The site on this Alteromonadaceae thiol-disulfide isomerase mixes charged, aromatic and aliphatic side chains across helices, loops and a strand. An antibody Fv has to cover the nonpolar surface while making up for the water it strips from the polar groups. All structures and binding effects here are computed, and would need experiments to confirm them.

Target: MKIAFFTGPQCCLCDDADELLRQSSVYEQLQITKHNIRDNTDHYHLYAVRIPVLKREDNGVELGWPFTLDELELFLK

Starting Fv: VH: QITLKESGPTLVKPTQTLTLTCTVSGFSLTEYVVHWIRQPPGKALEWLGVITRTGRTIYNAAFMSRLTITKDNSKNQVVLTMNNMDPVDTATYYCARPDIPSSDGYYWGQGTLVTVSS VL: DIQMTQSPSSLSASVGDRVTITCKASQDAGVFLAWYQQKPGKAPKLLIYDASNRFTGVPDRFSGSGYGTDFTFTISSLQPEDIATYFCQQYYDLPFTFGQGTKLEIK

The two are predicted to dock like this:
């Protein structure tokens, strides 16, 4: 499963989201692409005050912080 | 048509709590974030904070000890609460969308002037 | 916090003149800077975003340039309706911060 992970530099909440990703039961099956939103103005316009955001590339569904491990597992189903 | 409108008292005494309501129309608070910004007379705009789609708040550290932003998605309302008002807090208060300046533009409320005096 | 220093604080120019206003950021803001026009008693109006992009419907006489810490806003040929206060905003980091403004008058 391909996941876009929208982040920024020195983002403590992004580190928290990354840790939850590593705890997911399906982590080894994820293809995660991290996007630093400061590198792309279209991403910046969408996500600047919203990061961290996970997006499933198969259906476009987003999961925004805060979220729990349970919410993450449901999002990844 | 997208609109934002600030409402609440126009006169507040020092030490009192200010409560302002931003009523939105033409968009969903579950899809867009809302900022509060103020402008003291003749001075620069000051960003106060934001409430996100999920209800997460981020405040300007200069105000965070006395600032609370909440929302009710079903009522299309975002509420600013600021404790312990002082005459230096006299300003026009705005709510605004979007998250940041972009090709989608931005929408500001008309603003409401709040005067803090005895 | 990123401080925005705007200059000049006021200026007076004639119709047809080229007007230049600058903002200097205390830290790198990349391209994440906007310019606004504000007329008395009104909310700010977005003119330029991402340092150089004109917002939809903004006349061609308005332009912006810059990157990092040094940003310039230009009106190529001043018109009577351009009487306003102009200011920049950085949105690279929270809190978002604004220049103090330049009050533009026509002689």

Numbering is sequential along each chain. Binder residues are marked VH or VL, and unmarked residues belong to the target. Each round starts from the parent, the best design so far.

Round 1 tries VH P101→L in CDR-H3, which is predicted to weaken the interaction relative to the parent. The proline only grazes target H45, and the leucine variant cannot be placed reliably on the target. With so little contact to lose, the cost may lie in loop shape, which the proline ring restrains. Proline stays.

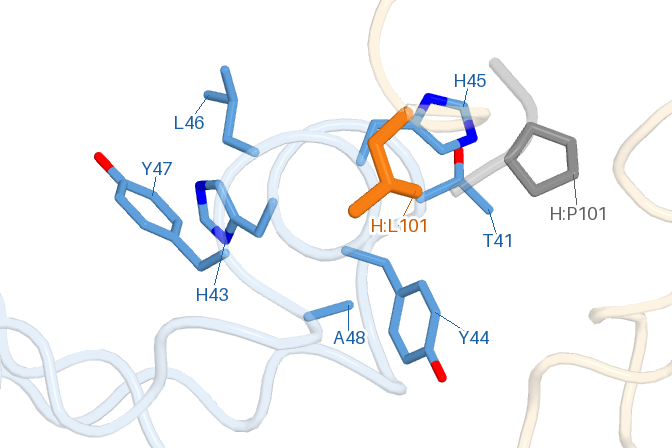
VH P101→L near target Y44, H45 and L46, with the old side chain gray, the new one orange and target residues blue. Dashes in these pictures mark polar contacts in a single prediction; the text counts only contacts that most of the models share.

Round 2 changes the binder by VL G30→D in CDR-L1, and modelled binding is impaired. The glycine has no persistent contact and the variant has no dependable pose, so contacts do not explain the loss. The loop may need the backbone freedom of glycine, which is kept.

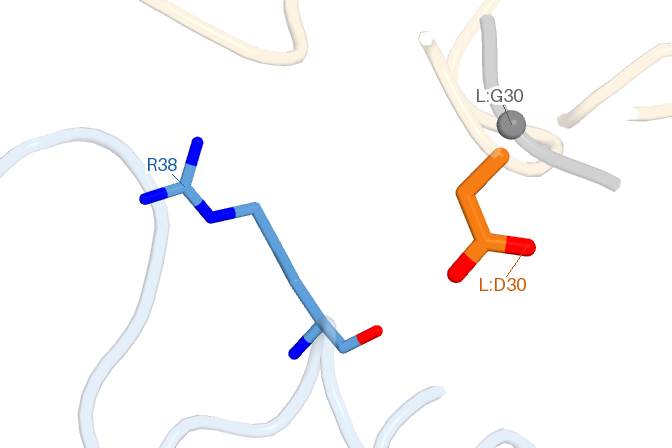
VL G30→D with target R38.

Carrying VH R56→A in round 3, the Fv is expected to bind more weakly than the parent. This CDR-H2 arginine lies against L13 and hydrogen-bonds to the backbone of V49 and I51. Alanine has neither the reach nor the side-chain donors for that, which may be why no clear binding mode emerges. The substitution is dropped.

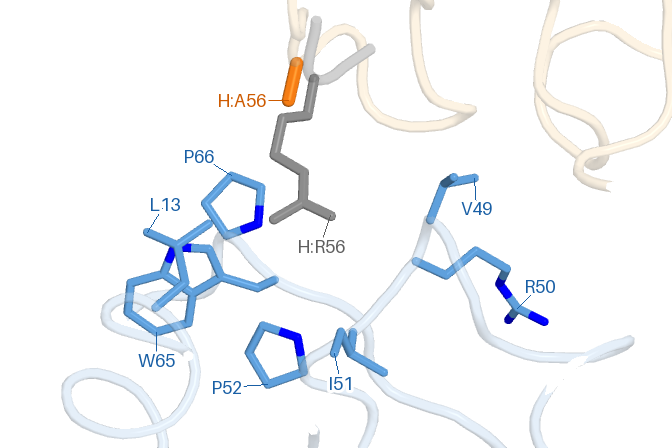
VH R56→A with target L13, V49, I51 and W65.

In round 4, VH I100→S/VL D50→S makes the computed interaction weaker than the parent's. The CDR-H3 isoleucine rests on Y44, H45 and A48, while the CDR-L2 aspartate hydrogen-bonds to H45. Serines plausibly give up both nonpolar cover and a charged acceptor, but the variant's placement is uncertain and neither substitution can be blamed separately. Both are discarded.

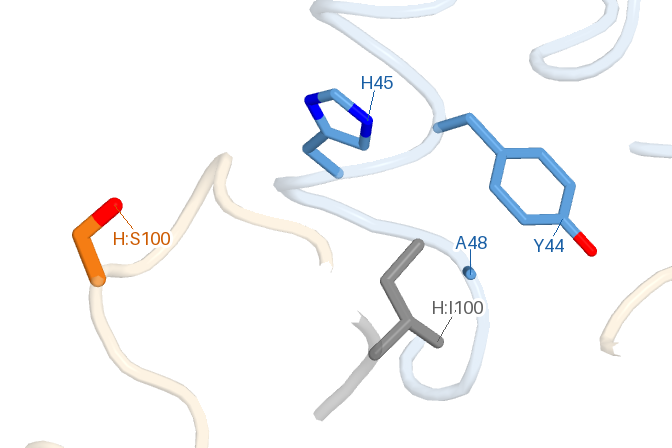
VH I100→S with target Y44, H45 and A48.

Round 5 introduces VH I100→V, and predicted binding is enhanced. Valine still covers Y44, H45 and A48, and neighbouring VH D99 gains contact with R50. Removing a methylene while keeping a branched, nonpolar side chain may let the loop settle more comfortably. This design becomes the parent.

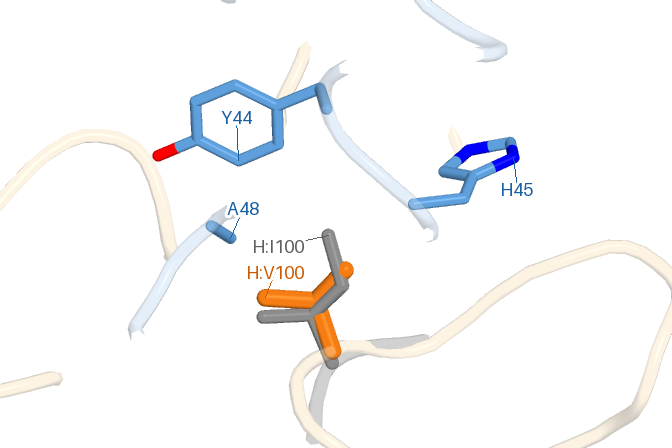
VH I100→V with target Y44, H45 and A48.

With VH T52→Y in round 6, the Fv is expected to be a far weaker binder than the parent. The CDR-H2 threonine just brushes V49, and the tyrosine variant finds no convincing position on the target. The likely reading is that an aromatic ring is too large for this space. The parent is unchanged.

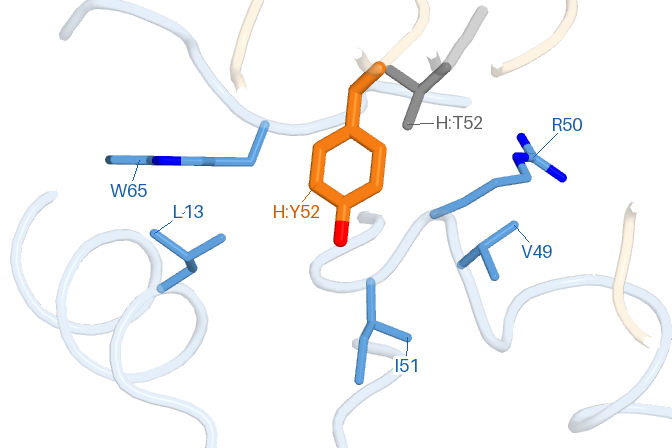
VH T52→Y with target V49, R50, I51 and W65.

Relative to the parent, VL Y92→E in round 7 makes the modelled interaction far weaker. This CDR-L3 tyrosine leans on R38, and its backbone hydrogen-bonds to R38 and Y44. Glutamate could in principle pair with the arginine, yet no reliable complex results. The ring probably offers a packing surface that charge cannot replace, and tyrosine stays.

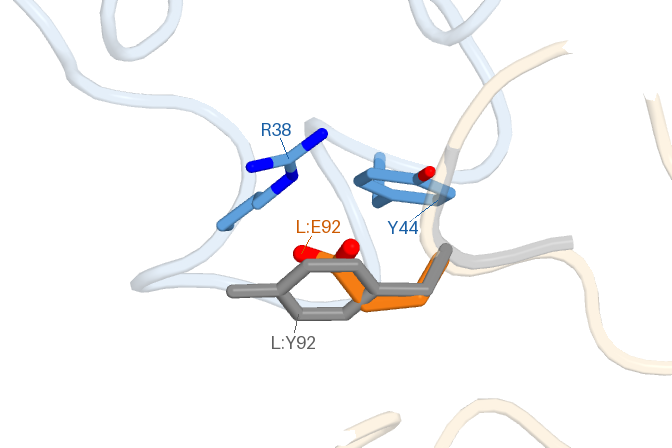
VL Y92→E with target R38 and Y44.

Round 8 changes the binder by VH T52→V, and computed binding improves. Valine packs against V49 where threonine only skimmed it. Nearby, VH T54 gains packing with G64 and W65, and VH R56 gains a hydrogen bond to the W65 backbone. Exchanging a hydroxyl for a methyl seems to suit a nonpolar neighbour without adding tyrosine's bulk. The substitution is carried forward.

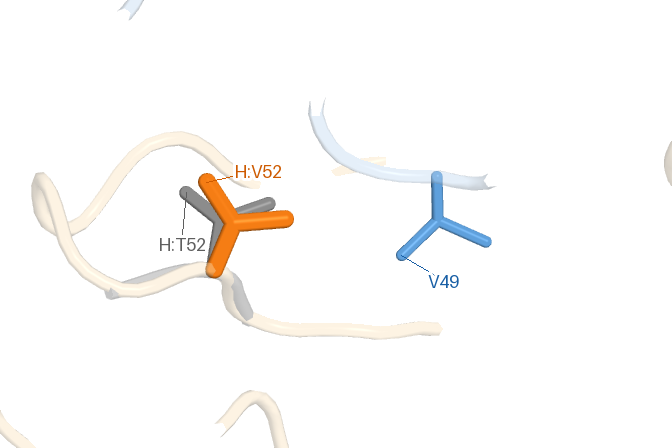
VH T52→V with target V49.

Carrying VH S102→E in round 9, the Fv is predicted to bind far more weakly than the parent. The CDR-H3 serine sits against H45, whereas the glutamate variant has no trustworthy pose. A longer, charged side chain may crowd this spot or be repelled by nearby D42. Serine is retained.

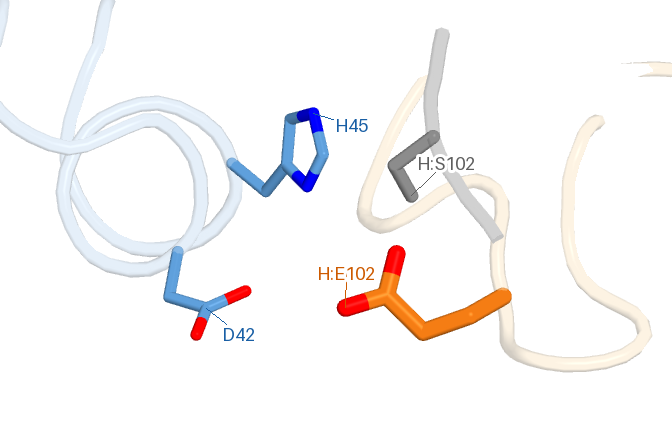
VH S102→E with target D42 and H45.

In round 10, VH R53→E/VL L33→F makes the predicted interaction far stronger than the parent's. The CDR-H2 arginine forms a salt bridge with E62 but also presses against R50, bringing like charges together. Glutamate keeps the R50 packing and turns that repulsion into a salt bridge, although the E62 pairing is gone and VH R56 loses its packing with W65. VL position 33, in CDR-L1, has no lasting target contact as either residue. Charge reversal is therefore the likelier cause, but it is not tested alone. Both substitutions enter the parent.

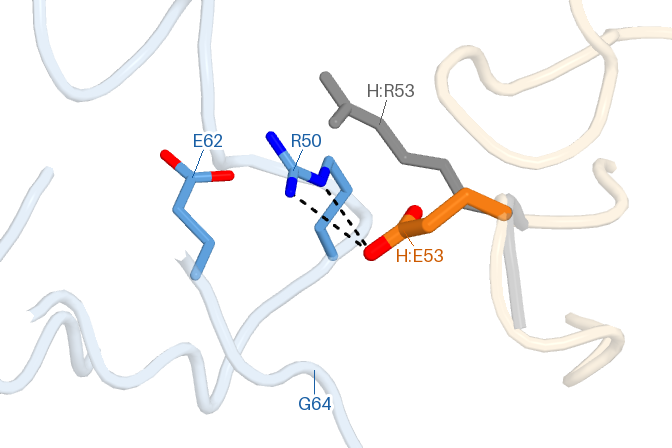
VH R53→E with target R50, E62 and G64.

Round 11 applies VH P101→L/VL S52→T, and modelled binding suffers. The proline now lightly touches L46, while the leucine holds no consistent contact. Neither serine nor threonine at the CDR-L2 position engages the target. The result fits round 1, though the threonine may also contribute, and neither substitution is kept.

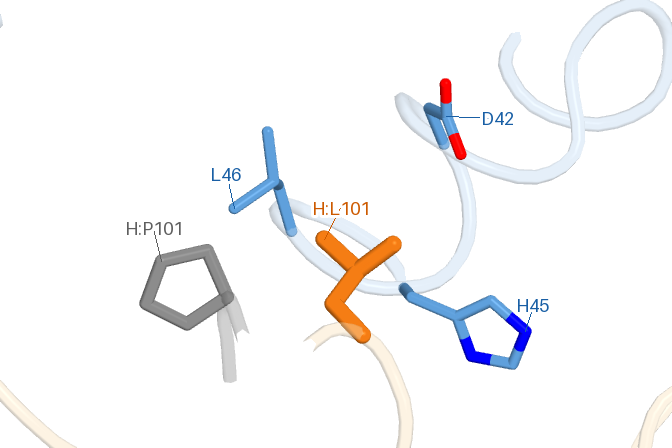
VH P101→L with target D42, H45 and L46.

With VH R56→V in round 12, the Fv is expected to be a weaker binder than the parent. The arginine now lies along L13 and P66 and hydrogen-bonds to the backbone of R50, I51 and W65. Valine merely grazes W65 and P66. Together with the alanine result, this suggests that the position needs length and hydrogen-bond donors. Arginine stays.

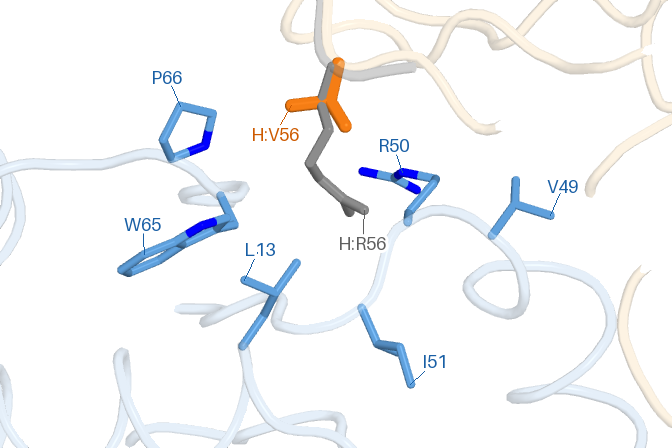
VH R56→V with target L13, R50, I51, W65 and P66.

Round 13's VL D93→E leaves the computed interaction about as strong as the parent's. The CDR-L3 aspartate forms a salt bridge with R38, whereas the longer glutamate makes only glancing contact with R38 and Y44. Keeping a negative charge nearby may compensate, or the bridge may contribute little. The parent stands.

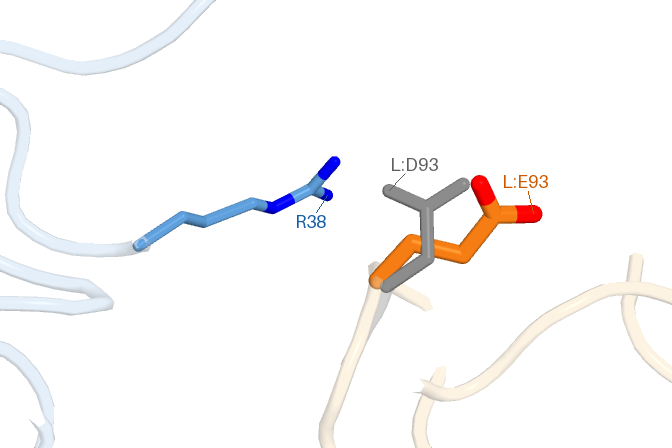
VL D93→E with target R38.

Round 14 changes the binder by VH I58→L/VH P101→L, with a predicted loss of binding strength. In CDR-H2, leucine packs against V49, which isoleucine hardly reaches. In CDR-H3, the proline's faint contact with L46 gives way to leucine packing on H45, and VH V100 loses its hold on L46. The new packing may come at the expense of loop fit, though the effects cannot be separated. Both substitutions are dropped.

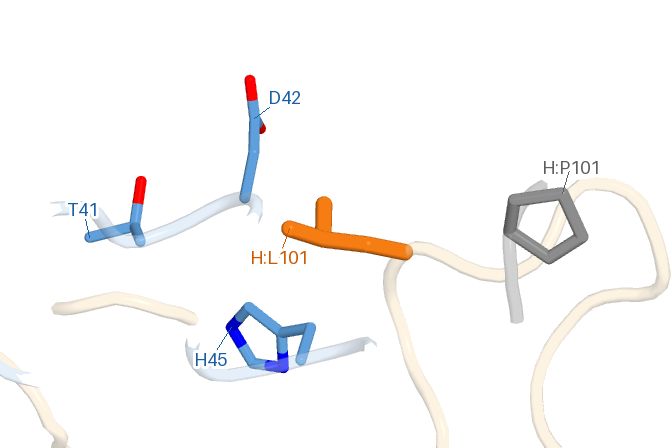
VH P101→L with target T41, D42 and H45.

Carrying VH P101→L alone in round 15, the Fv is expected to bind more weakly than the parent. Leucine makes fuller contact with L46 than proline does, so direct contacts do not explain the loss. Every design with this leucine falls behind its parent, which points to a structural role for the proline. It is kept.

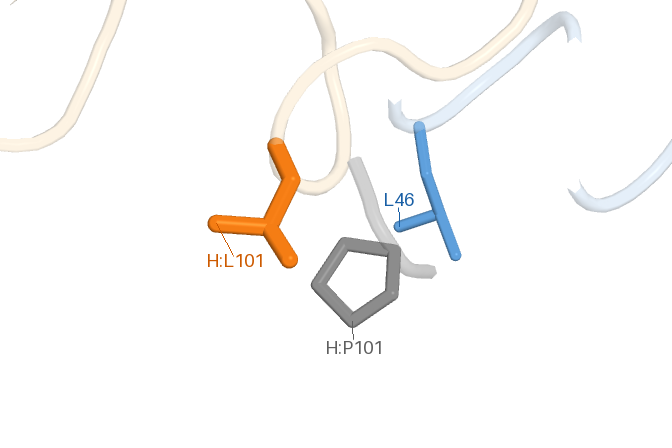
VH P101→L with target L46.

In round 16, VL F96→Y makes the modelled interaction neither clearly stronger nor weaker than the parent's. The CDR-L3 phenylalanine is by now in marginal contact with V49, and tyrosine similarly skims A48 and V49. The added hydroxyl apparently finds no useful partner on the target. The parent is retained.

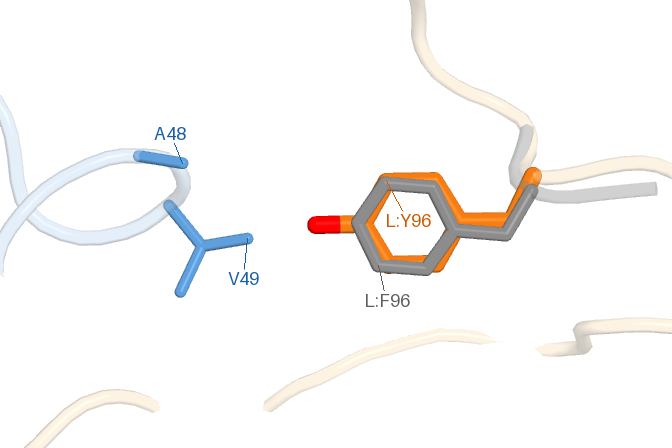
VL F96→Y with target A48 and V49.

The best design overall is the one from round 10. It carries VH T52→V/VH R53→E/VH I100→V/VL L33→F, has a confidently modelled interface, and is predicted to bind far better than the starting Fv.

Final Fv: VH: QITLKESGPTLVKPTQTLTLTCTVSGFSLTEYVVHWIRQPPGKALEWLGVIVETGRTIYNAAFMSRLTITKDNSKNQVVLTMNNMDPVDTATYYCARPDVPSSDGYYWGQGTLVTVSS VL: DIQMTQSPSSLSASVGDRVTITCKASQDAGVFFAWYQQKPGKAPKLLIYDASNRFTGVPDRFSGSGYGTDFTFTISSLQPEDIATYFCQQYYDLPFTFGQGTKLEIK

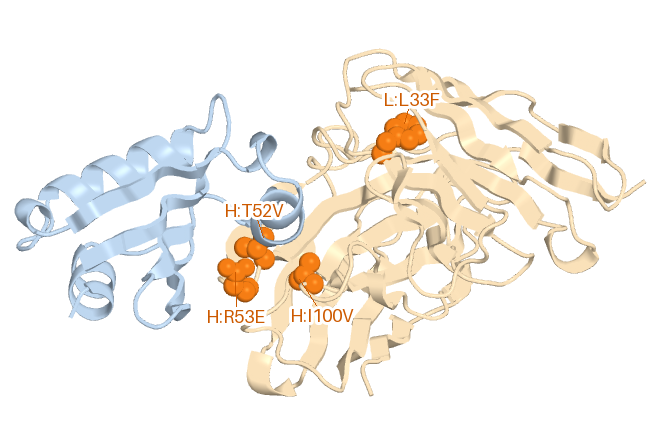
The final complex, with the target pale blue, the binder pale orange and side chains that differ from the start as orange spheres.

The predictions favor a binder that surrounds target V49 with aliphatic side chains, here VH V33, VH V50, VH V52 and VL L94. They also favor an acid at VH 53 facing R50, with the caveat that this arrives together with VL F33. VH 56 is best served by arginine, which reaches the backbone of R50, I51 and W65, while VH T54 also hydrogen-bonds to the W65 backbone.

Along the helical stretch from R38 to L46, the favored design puts a compact nonpolar residue at VH 100 and sets the aromatics VL F32, VL Y91 and VL Y92 against R38, T41, Y44 and H45. VH D104 and VL D50 hydrogen-bond to H45. Either acid serves at VL 93, and either phenylalanine or tyrosine at VL 96.

The predictions argue against a bulky ring at VH 52, short nonpolar residues at VH 56, leucine in place of VH P101 and, probably, positive charge beside R50. Acids need careful placement despite the site's arginines, since they lower predicted binding at VL 30, and sharply so at VL 92 and VH 102.